Scientist: The target is a cation:proton antiporter regulatory subunit from Paenibacillaceae, possibly just one domain, with this sequence: MEIKVGESSHARGKTIANLQLWQQTGATIIALRRGTEISISPGPHVILREDDILVVVGDEQVQRRTDLFINQAAET

The starting nanobody, numbered sequentially along its chain, is: QVQLQESGGGLVQAGGSLRLSCAASGSTSRIIFMGWYRQAPGKEREFVAGIISNGGTRYADSVKGRFTISRDNDTVYLQMNSLKPEDTAVYYCAAYALDPENPLRVVLYWGQGTQVTVSS

The two are predicted to dock like this:
């Protein structure tokens, strides 16, 4: 499944490690596509940006939870 | 372009062990993830375990501590210990690979499935 980091996403500016996606949703990130490039198994220190595409693995429920989680609005 | 062949399923008593294998062939250099899913009758397919290209592993909570995924080249193994009747399902090997015609695209491939039955 592919999940886009939206312009208002709280995930913007967080590292993959700080996002804690596995713990929060059960999803595993296997790739990150940024513009015309794709990073395989992106490391924990990679900082997410607007319009990044996360390629994740999980069952259907995990995928829905991940999309909702990633696209929560940023807080102050 | 990627073919997956599972083996190692069968009937085993509760508390027993099985080792599943999944051999990948074809365009295997583009595989970025291999793993196992399972589907019991009347239930949704669920993630079991996976291994990413850098060697990192992930396990569903229901199997953590009992199952171990490992990889040797293009073959992935699932060691299943302390099996329970609830583990009864068809186990599918899955691989995510980059599309050779569009390397920004990731394609999902499935094996045929192997039955695991755990009797009480």
């Amino acid at each position: 499944m592919e999940i886009k980091v939206g312009e208002s996403s709280h995930a913007r500016g967080k590292t993959i490690a700080n996002l804690q996606l596995w713990q929060q949703t059960g999803a595993t990130i296997i790739a990150l596509r940024r513009g015309t490039e794709i990073s395989i198994s992106p490391g924990p220190h990679v900082i997410l940006r607007e319009d990044d595409i996360l390629v994740v693995v999980g069952d259907e429920q995990v995928q829905r939870r991940t999309d909702l989680f990633i696209n929560q609005a940023a807080e102050t | 372009q990627v073919q997956l062949q599972e083996s190692g399923g069968g009937l085993v008593q509760a508390g027993g062990s099985l080792r599943l294998s999944c051999a990948a062939s074809g365009s295997t250099s583009r595989i970025i993830f291999m793993g196992w899913y399972r589907q019991a009758p009347g239930k949704e397919r669920e993630f079991v375990a996976g291994i990413i290209s850098n060697g990192g592993t992930r396990y569903a909570d229901s199997v953590k501590g009992r199952f171990t995924i490992s990889r040797d080249n293009d073959t992935v193994y699932l060691q299943m210990n302390s099996l329970k009747p609830e583990d009864t399902a068809v186990y599918y090997c899955a691989a995510y690979a980059l599309d050779p015609e569009n390397p920004l695209r990731v394609v999902l491939y499935w094996g045929q499935g192997t039955q695991v039955t755990v009797s009480s």

Colleague: Every structure and effect on binding here is a computational prediction, not a measurement.

Scientist: Would the binder substitution Phe33→Asn improve our predicted hit against the target?

Colleague: No, it's a large setback. Phe33, in CDR1, rests against the target's Ile30 and Val57, and with Asn the complex can't be modelled reliably. A small polar amide is probably a poor cover for that hydrophobic patch.

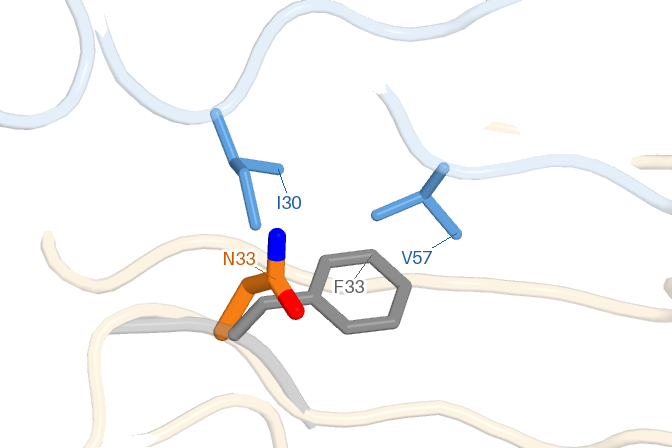
Phe33→Asn overlaid on the earlier pose near Ile30 and Val57, with the old side chain gray, the new one orange and target residues blue. These views use one predicted model apiece and draw its polar contacts as dashes; a bond that most other predictions lack is treated as absent in the text.

Scientist: Is predicted binding better after Ile32→Phe with Phe33→Gly, or not?

Colleague: Not. It's far worse, with no dependable binding arrangement. Ile32 normally meets the target's Ile30 and Ile40. Adding a ring there while removing its neighbor's may spoil the hydrophobic fit, though the two effects can't be separated.

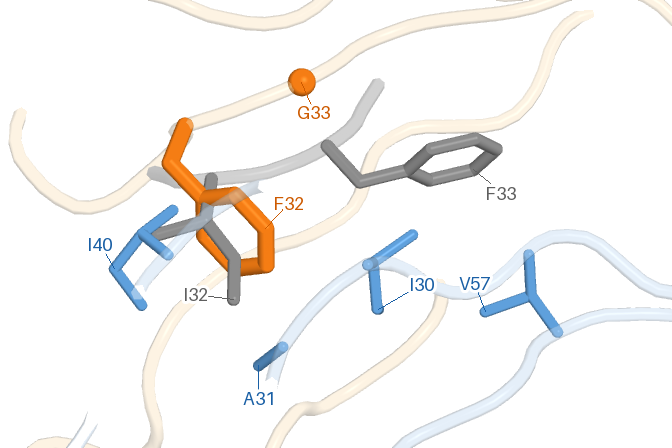
Ile32→Phe and Phe33→Gly near the target's Ile30, Ile40 and Val57.

Scientist: What do Ser53→Asp and Leu98→Tyr do to predicted affinity?

Colleague: They lower it sharply, and the binder's placement becomes uncertain. Ser53, in CDR2, hydrogen-bonds to the target's Ser41, while Leu98, in CDR3, lies against its Ile40. The new charge, the bulkier ring or both could be responsible.

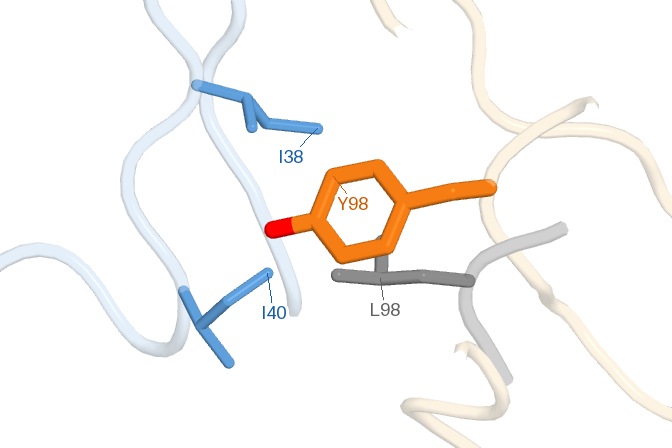
Leu98→Tyr beside the target's Ile38 and Ile40.

Scientist: Would Ser53→Asn alone be a predicted improvement?

Colleague: No, it's a lateral change, so we keep the starting design. Asn gives up the hydrogen bond and only grazes the target's Ile40 and Ser41, which suggests that bond is dispensable.

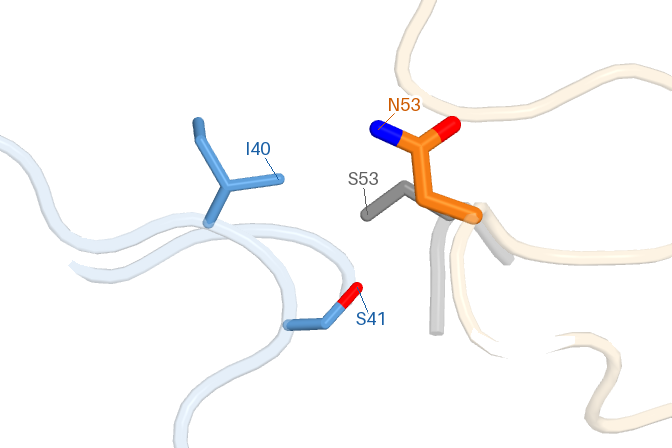
Ser53→Asn beside the target's Ile40 and Ser41.

Scientist: Is modelled binding better after Tyr59→Pro with Arg105→Tyr?

Colleague: Better, yes, and this becomes the best design so far. In CDR2, Pro59 loses tyrosine's faint touch on the target's Trp22. In CDR3, Arg105 has no stable partner, whereas Tyr105 settles against the target's Arg33. An aromatic ring plausibly suits that arginine better than another positive charge. The binder's framework Phe47 also gains contact with the target's Gly58 and Asp59, and neither substitution can take sole credit.

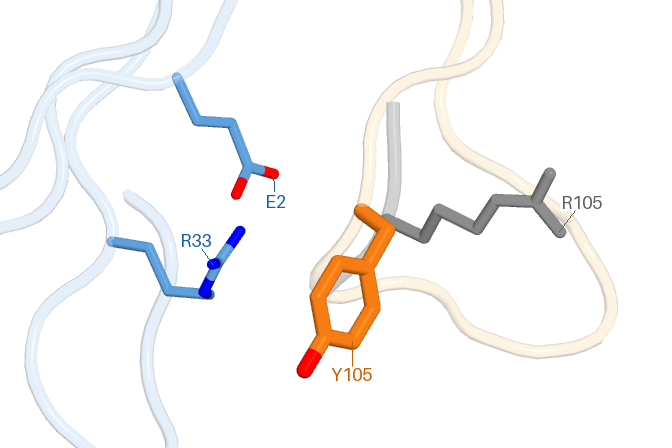
Arg105→Tyr near the target's Arg33 and Glu2.

Scientist: Building on that, what do Ile32→Leu, Ile52→Ser, Pro59→Met and Tyr96→Leu do to computed affinity?

Colleague: They lower it greatly, leaving no trustworthy model of the complex. The binder's Ile32 and Tyr96, in CDR3, together cover the target's Ile30, Ile40 and Val57, while Ile52 and Pro59 make little or no contact. Disturbing the hydrophobic cover is a plausible cause, but none is singled out.

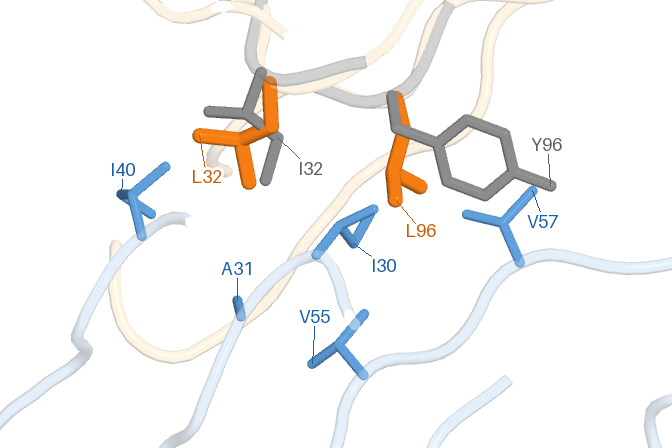
Tyr96→Leu and Ile32→Leu overlaid on the earlier pose near the target's Ile30, Ile40 and Val57.

Scientist: Would swapping the best design so far for its Ile52→His mutant improve the prediction?

Colleague: Yes, an improvement, and we carry it forward. Ile52, in CDR2, only skims the target's Thr28. His52 reaches its Ile30 and hydrogen-bonds to its Ser41, although the binder's Phe47 loses touch with the target's Asp59. Histidine offers a flat face and polar nitrogens, which seem to suit a spot where hydrophobic and hydroxyl side chains meet.

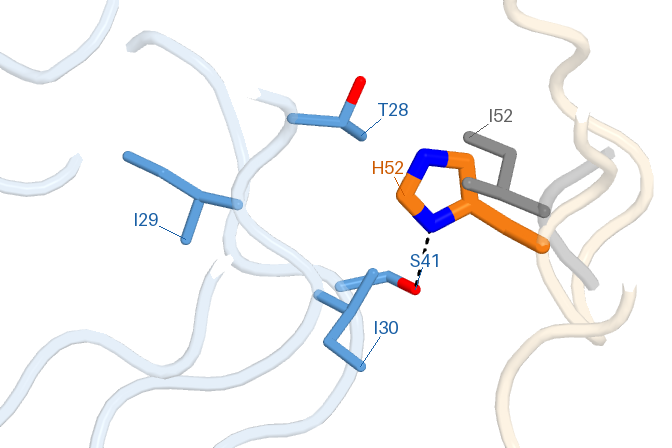
Ile52→His among the target's Thr28, Ile30 and Ser41.

Scientist: Is predicted binding better after Arg58→Trp, or not?

Colleague: Not. It's much worse. Both side chains at this CDR2 position lie against the target's Trp22 and Thr28, so the contacts don't explain it. Perhaps a flexible, positively charged chain suits the target's tryptophan better than a rigid, bulky ring.

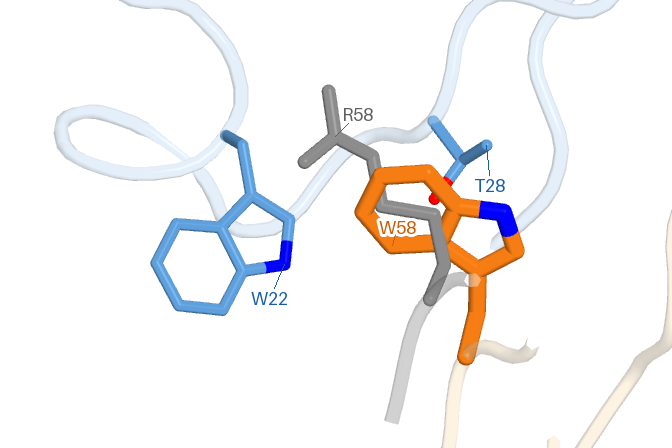
Arg58→Trp beside the target's Trp22 and Thr28.

Scientist: What do Ile32→Glu, Phe33→Tyr, His52→Tyr and Leu104→Ile do to expected affinity?

Colleague: They cut it steeply, and no convincing complex emerges. The first three alter residues that meet the target's Ile30, where glutamate's charge would be poorly accommodated. Leu104, in CDR3, nestles among the target's Arg33, Thr36, Glu37 and Ile38, with a backbone hydrogen bond to Arg33. With so much changed, the cause stays open.

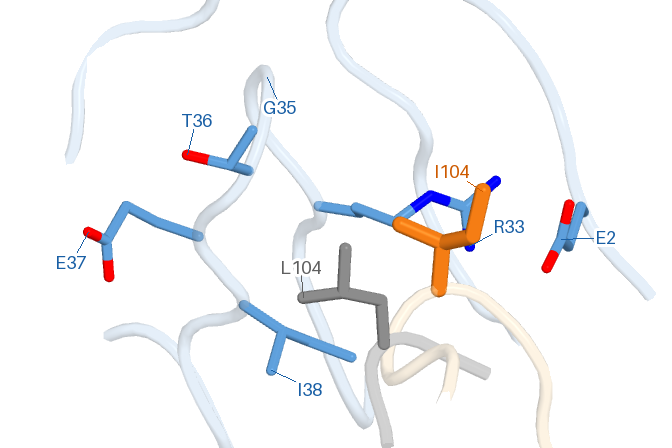
Leu104→Ile overlaid on the earlier pose near the target's Arg33, Thr36, Glu37 and Ile38.

Scientist: Would a mutant with Arg58→Tyr, Pro59→Arg, Leu104→Ile and Tyr105→Arg improve our predicted hit?

Colleague: No, a setback. Ile104 keeps leucine's contacts, and position 59 still just brushes the target's Trp22. But Tyr58 loses Trp22, and Arg105 hardly reaches the target's Arg33. The binder's His52 also shifts its hydrogen bond from the target's Ser41 to the Ile30 backbone. Losing the two pairings of arginine with an aromatic ring may contribute.

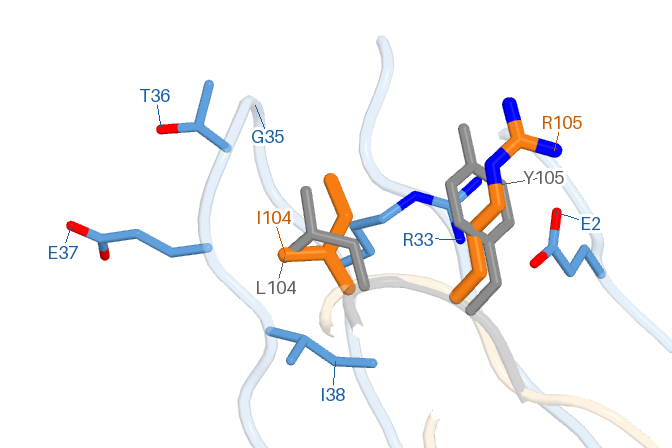
Leu104→Ile and Tyr105→Arg near the target's Arg33, Thr36, Glu37 and Ile38.

Scientist: Is computed binding better after Ile32→Val with Tyr105→Trp?

Colleague: No, it's worse. Trp105 still lies against the target's Arg33, while the shorter Val32 keeps the target's Ile40 but loses Ile30. That points toward lost hydrophobic reach, without clearing the tryptophan.

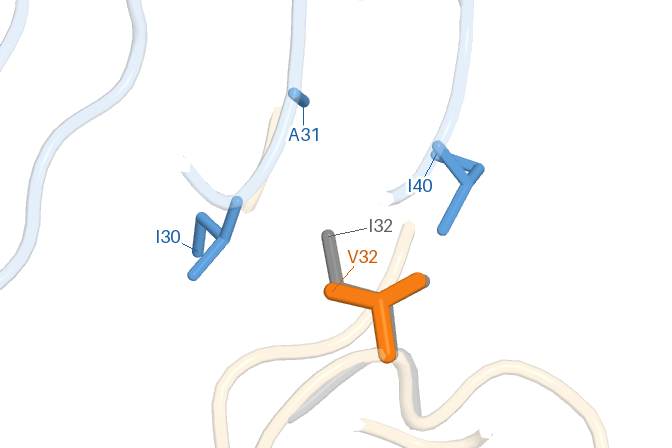
Ile32→Val near the target's Ile30 and Ile40.

Scientist: What do His52→Leu, Pro59→Tyr, Tyr105→Arg and Leu108→Gln do to predicted affinity?

Colleague: They lower it. Leu52 touches the target's Thr28 and Ile30, but its side chain can't hydrogen-bond, and the binder's Ser53 takes over the bond to Ser41. Arg105 again makes only glancing contact with the target's Arg33. Position 59 stays marginal, and 108, in CDR3, has no steady partner either way, so 52 and 105 are the likelier causes.

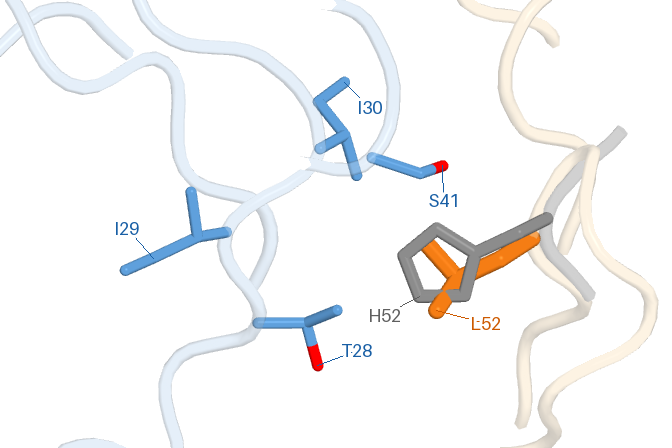
His52→Leu among the target's Thr28, Ile30 and Ser41.

Scientist: Would Ile32→Ser with Leu104→Ile be expected to improve on the best design so far?

Colleague: No, it's a major setback. Ile104 preserves leucine's contacts, but Ser32 loses the target's Ile30, keeping only Ile40. The binder's Arg58 gains a hydrogen bond to the target's Thr28, and Leu98 gains contact with its Ile38, yet these don't compensate. I suspect the small polar serine, though it isn't tested alone.

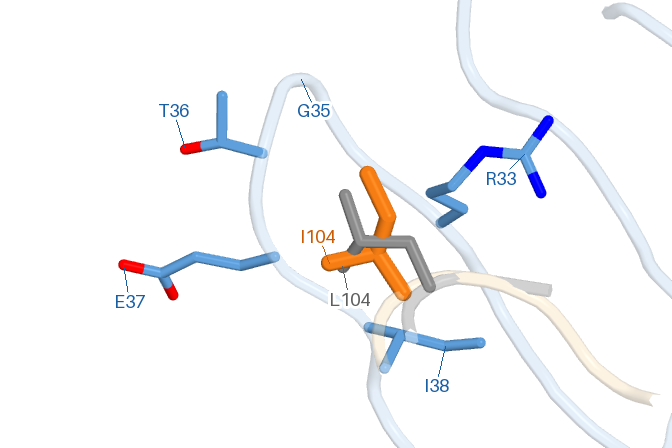
Leu104→Ile among the target's Arg33, Thr36, Glu37 and Ile38.

Scientist: Is modelled binding better after Arg58→Lys, or not?

Colleague: Not better; essentially unchanged, so Arg stays for now. Lysine keeps the contacts with the target's Trp22 and Thr28, consistent with either long, positively charged chain serving here.

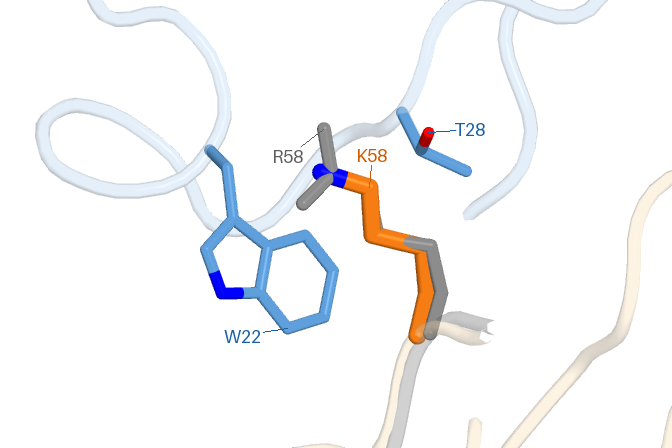
Arg58→Lys beside the target's Trp22 and Thr28.

Scientist: What do Asn54→Glu, Gly56→Asn, Arg58→Lys and Pro59→Leu, all in CDR2, do to predicted affinity?

Colleague: They raise it, and all four join the best design so far. Asn54 only grazes the target's Ser41, whereas the longer Glu54 hydrogen-bonds to it. The binder's His52 moves its bond from Ser41 to the target's Thr28, and framework Tyr37 gains contact with the target's Asp59. Lys58 keeps arginine's partners, Leu59 just brushes the target's Trp22, and position 56 still has no steady contact. Engaging both target hydroxyls may be the benefit, but the credit belongs to the set.

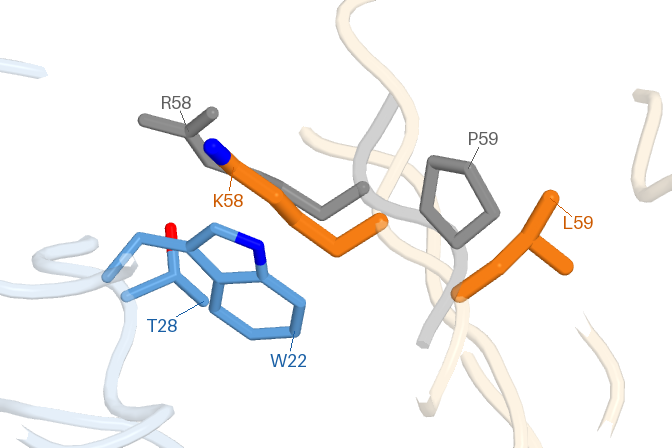
Arg58→Lys and Pro59→Leu near the target's Trp22 and Thr28.

Scientist: Would adding Phe33→Tyr improve our predicted hit?

Colleague: No, it's a large setback. Phe33 here touches the target's Thr28, Ile30 and Val57, and Tyr33 loses Thr28. The binder's His52 also loses its contact and hydrogen bond with that threonine, leaning toward the target's Ser41 instead. The site seems to have little room for an added hydroxyl.

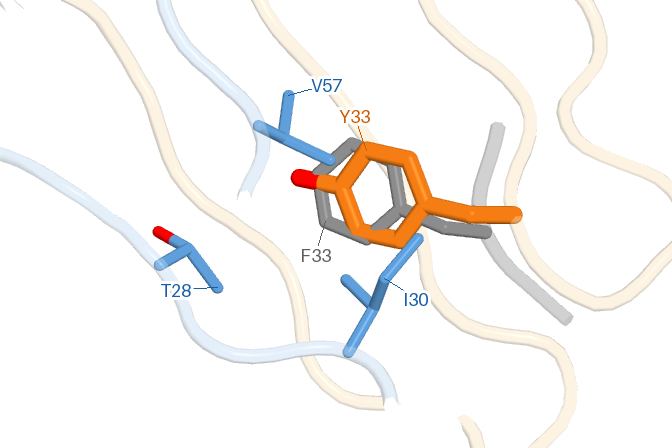
Phe33→Tyr among the target's Thr28, Ile30 and Val57.

Scientist: Is computed binding better after Ile32→Trp, Leu59→Tyr, Tyr96→Met and Tyr105→Asp?

Colleague: No, it's far worse, and the binder finds no reliable position. Trp32 may crowd the target's Ile30 and Ile40, Met96 removes a ring from its Ile30 and Val57, and Asp105 removes one from its Arg33. Position 59 has little contact to lose. Individual effects can't be resolved.

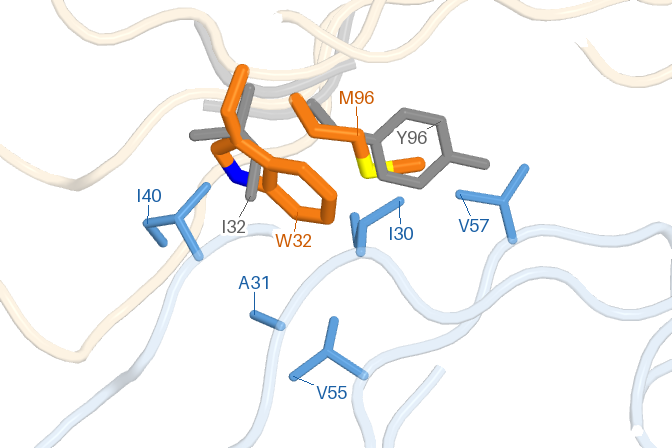
Ile32→Trp and Tyr96→Met overlaid on the earlier pose near the target's Ile30, Ile40 and Val57.

Scientist: What do Phe33→Ala, Leu59→Ile, Leu98→Ile and Val106→His do to expected affinity?

Colleague: They lower it drastically, with no credible docking. Ala33 removes the ring, Ile98 reshapes the side chain facing the target's Ile40, and His106 puts a larger polar group where CDR3 meets the target's Val55. Given the other results at 33, alanine might be enough, but the rest aren't cleared.

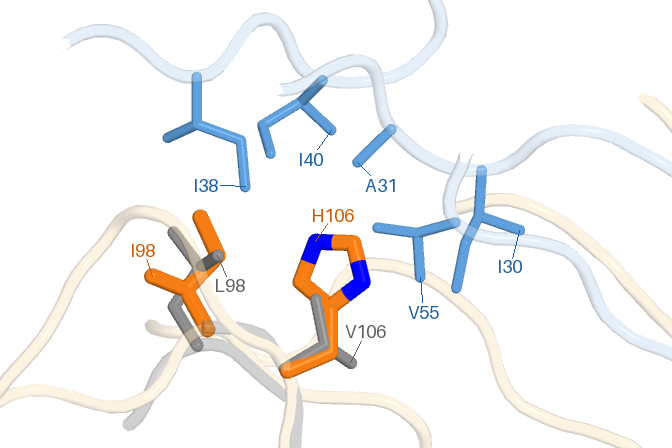
Val106→His and Leu98→Ile overlaid on the earlier pose near the target's Val55 and Ile40.

Scientist: Would swapping the best design so far for its Tyr96→Phe mutant improve the prediction?

Colleague: No, a setback. Phe96 still meets the target's Ile30 and Val57. Nearby, the binder's Tyr37 loses the target's Gly58 and Asp59, while Phe47 picks up Gly58. The hydroxyl may help position the framework, though the contacts show no target hydrogen bond for it.

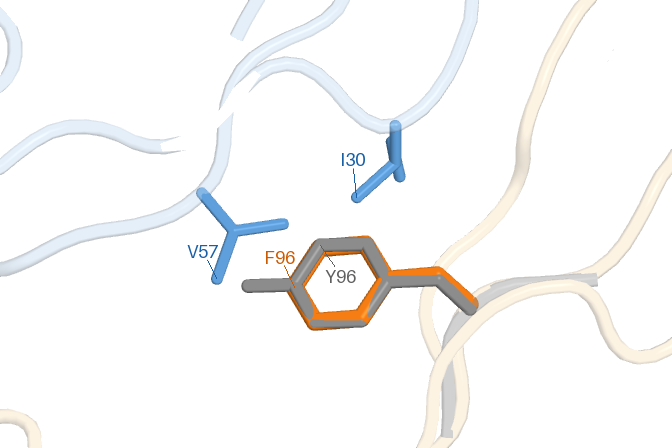
Tyr96→Phe beside the target's Ile30 and Val57.

Scientist: Which design comes out best overall?

Colleague: The one carrying Ile52→His, Asn54→Glu, Gly56→Asn, Arg58→Lys, Tyr59→Leu and Arg105→Tyr. It is predicted to bind far better than the start, with a confidently modelled interface: QVQLQESGGGLVQAGGSLRLSCAASGSTSRIIFMGWYRQAPGKEREFVAGIHSEGNTKLADSVKGRFTISRDNDTVYLQMNSLKPEDTAVYYCAAYALDPENPLYVVLYWGQGTQVTVSS

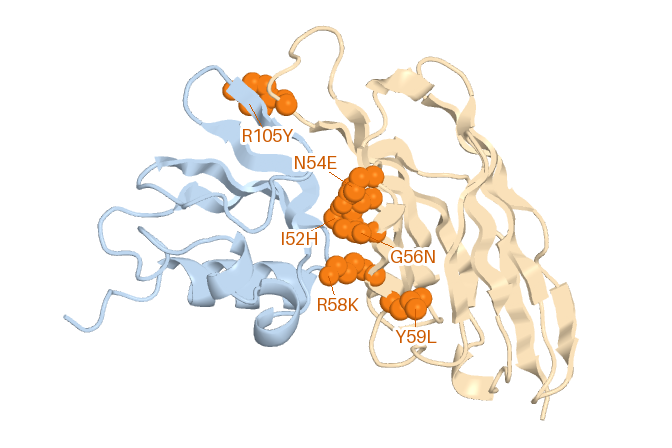
The final complex, with the target pale blue, the binder pale orange and side chains that differ from the start as orange spheres.

Scientist: So what does this target want from a binder?

Colleague: The predictions favor close hydrophobic cover of its strand residues Ile30, Ile40, Val55 and Val57, supplied by the binder's Ile32, Phe33, Tyr96, Leu98 and Val106. The evidence is clearest for phenylalanine at 33 and tyrosine at 96, where even adding or removing a hydroxyl hurts. Every mutant altering Ile32 also fares worse, though always with other substitutions present.

Around that core, they favor histidine at binder position 52 and, less certainly, glutamate at 54, hydrogen-bonding to the target's Thr28 and Ser41. Position 58 suits arginine or lysine against the target's Trp22. The best design meets the target's Arg33 with Leu104's backbone and Tyr105's ring, and the Gly58–Asp59 loop with its framework.

The predictions argue against shrinking the core side chains or making them more polar, against bulky aromatics at 58 and, more tentatively, against arginine at 105 facing the target's own arginine.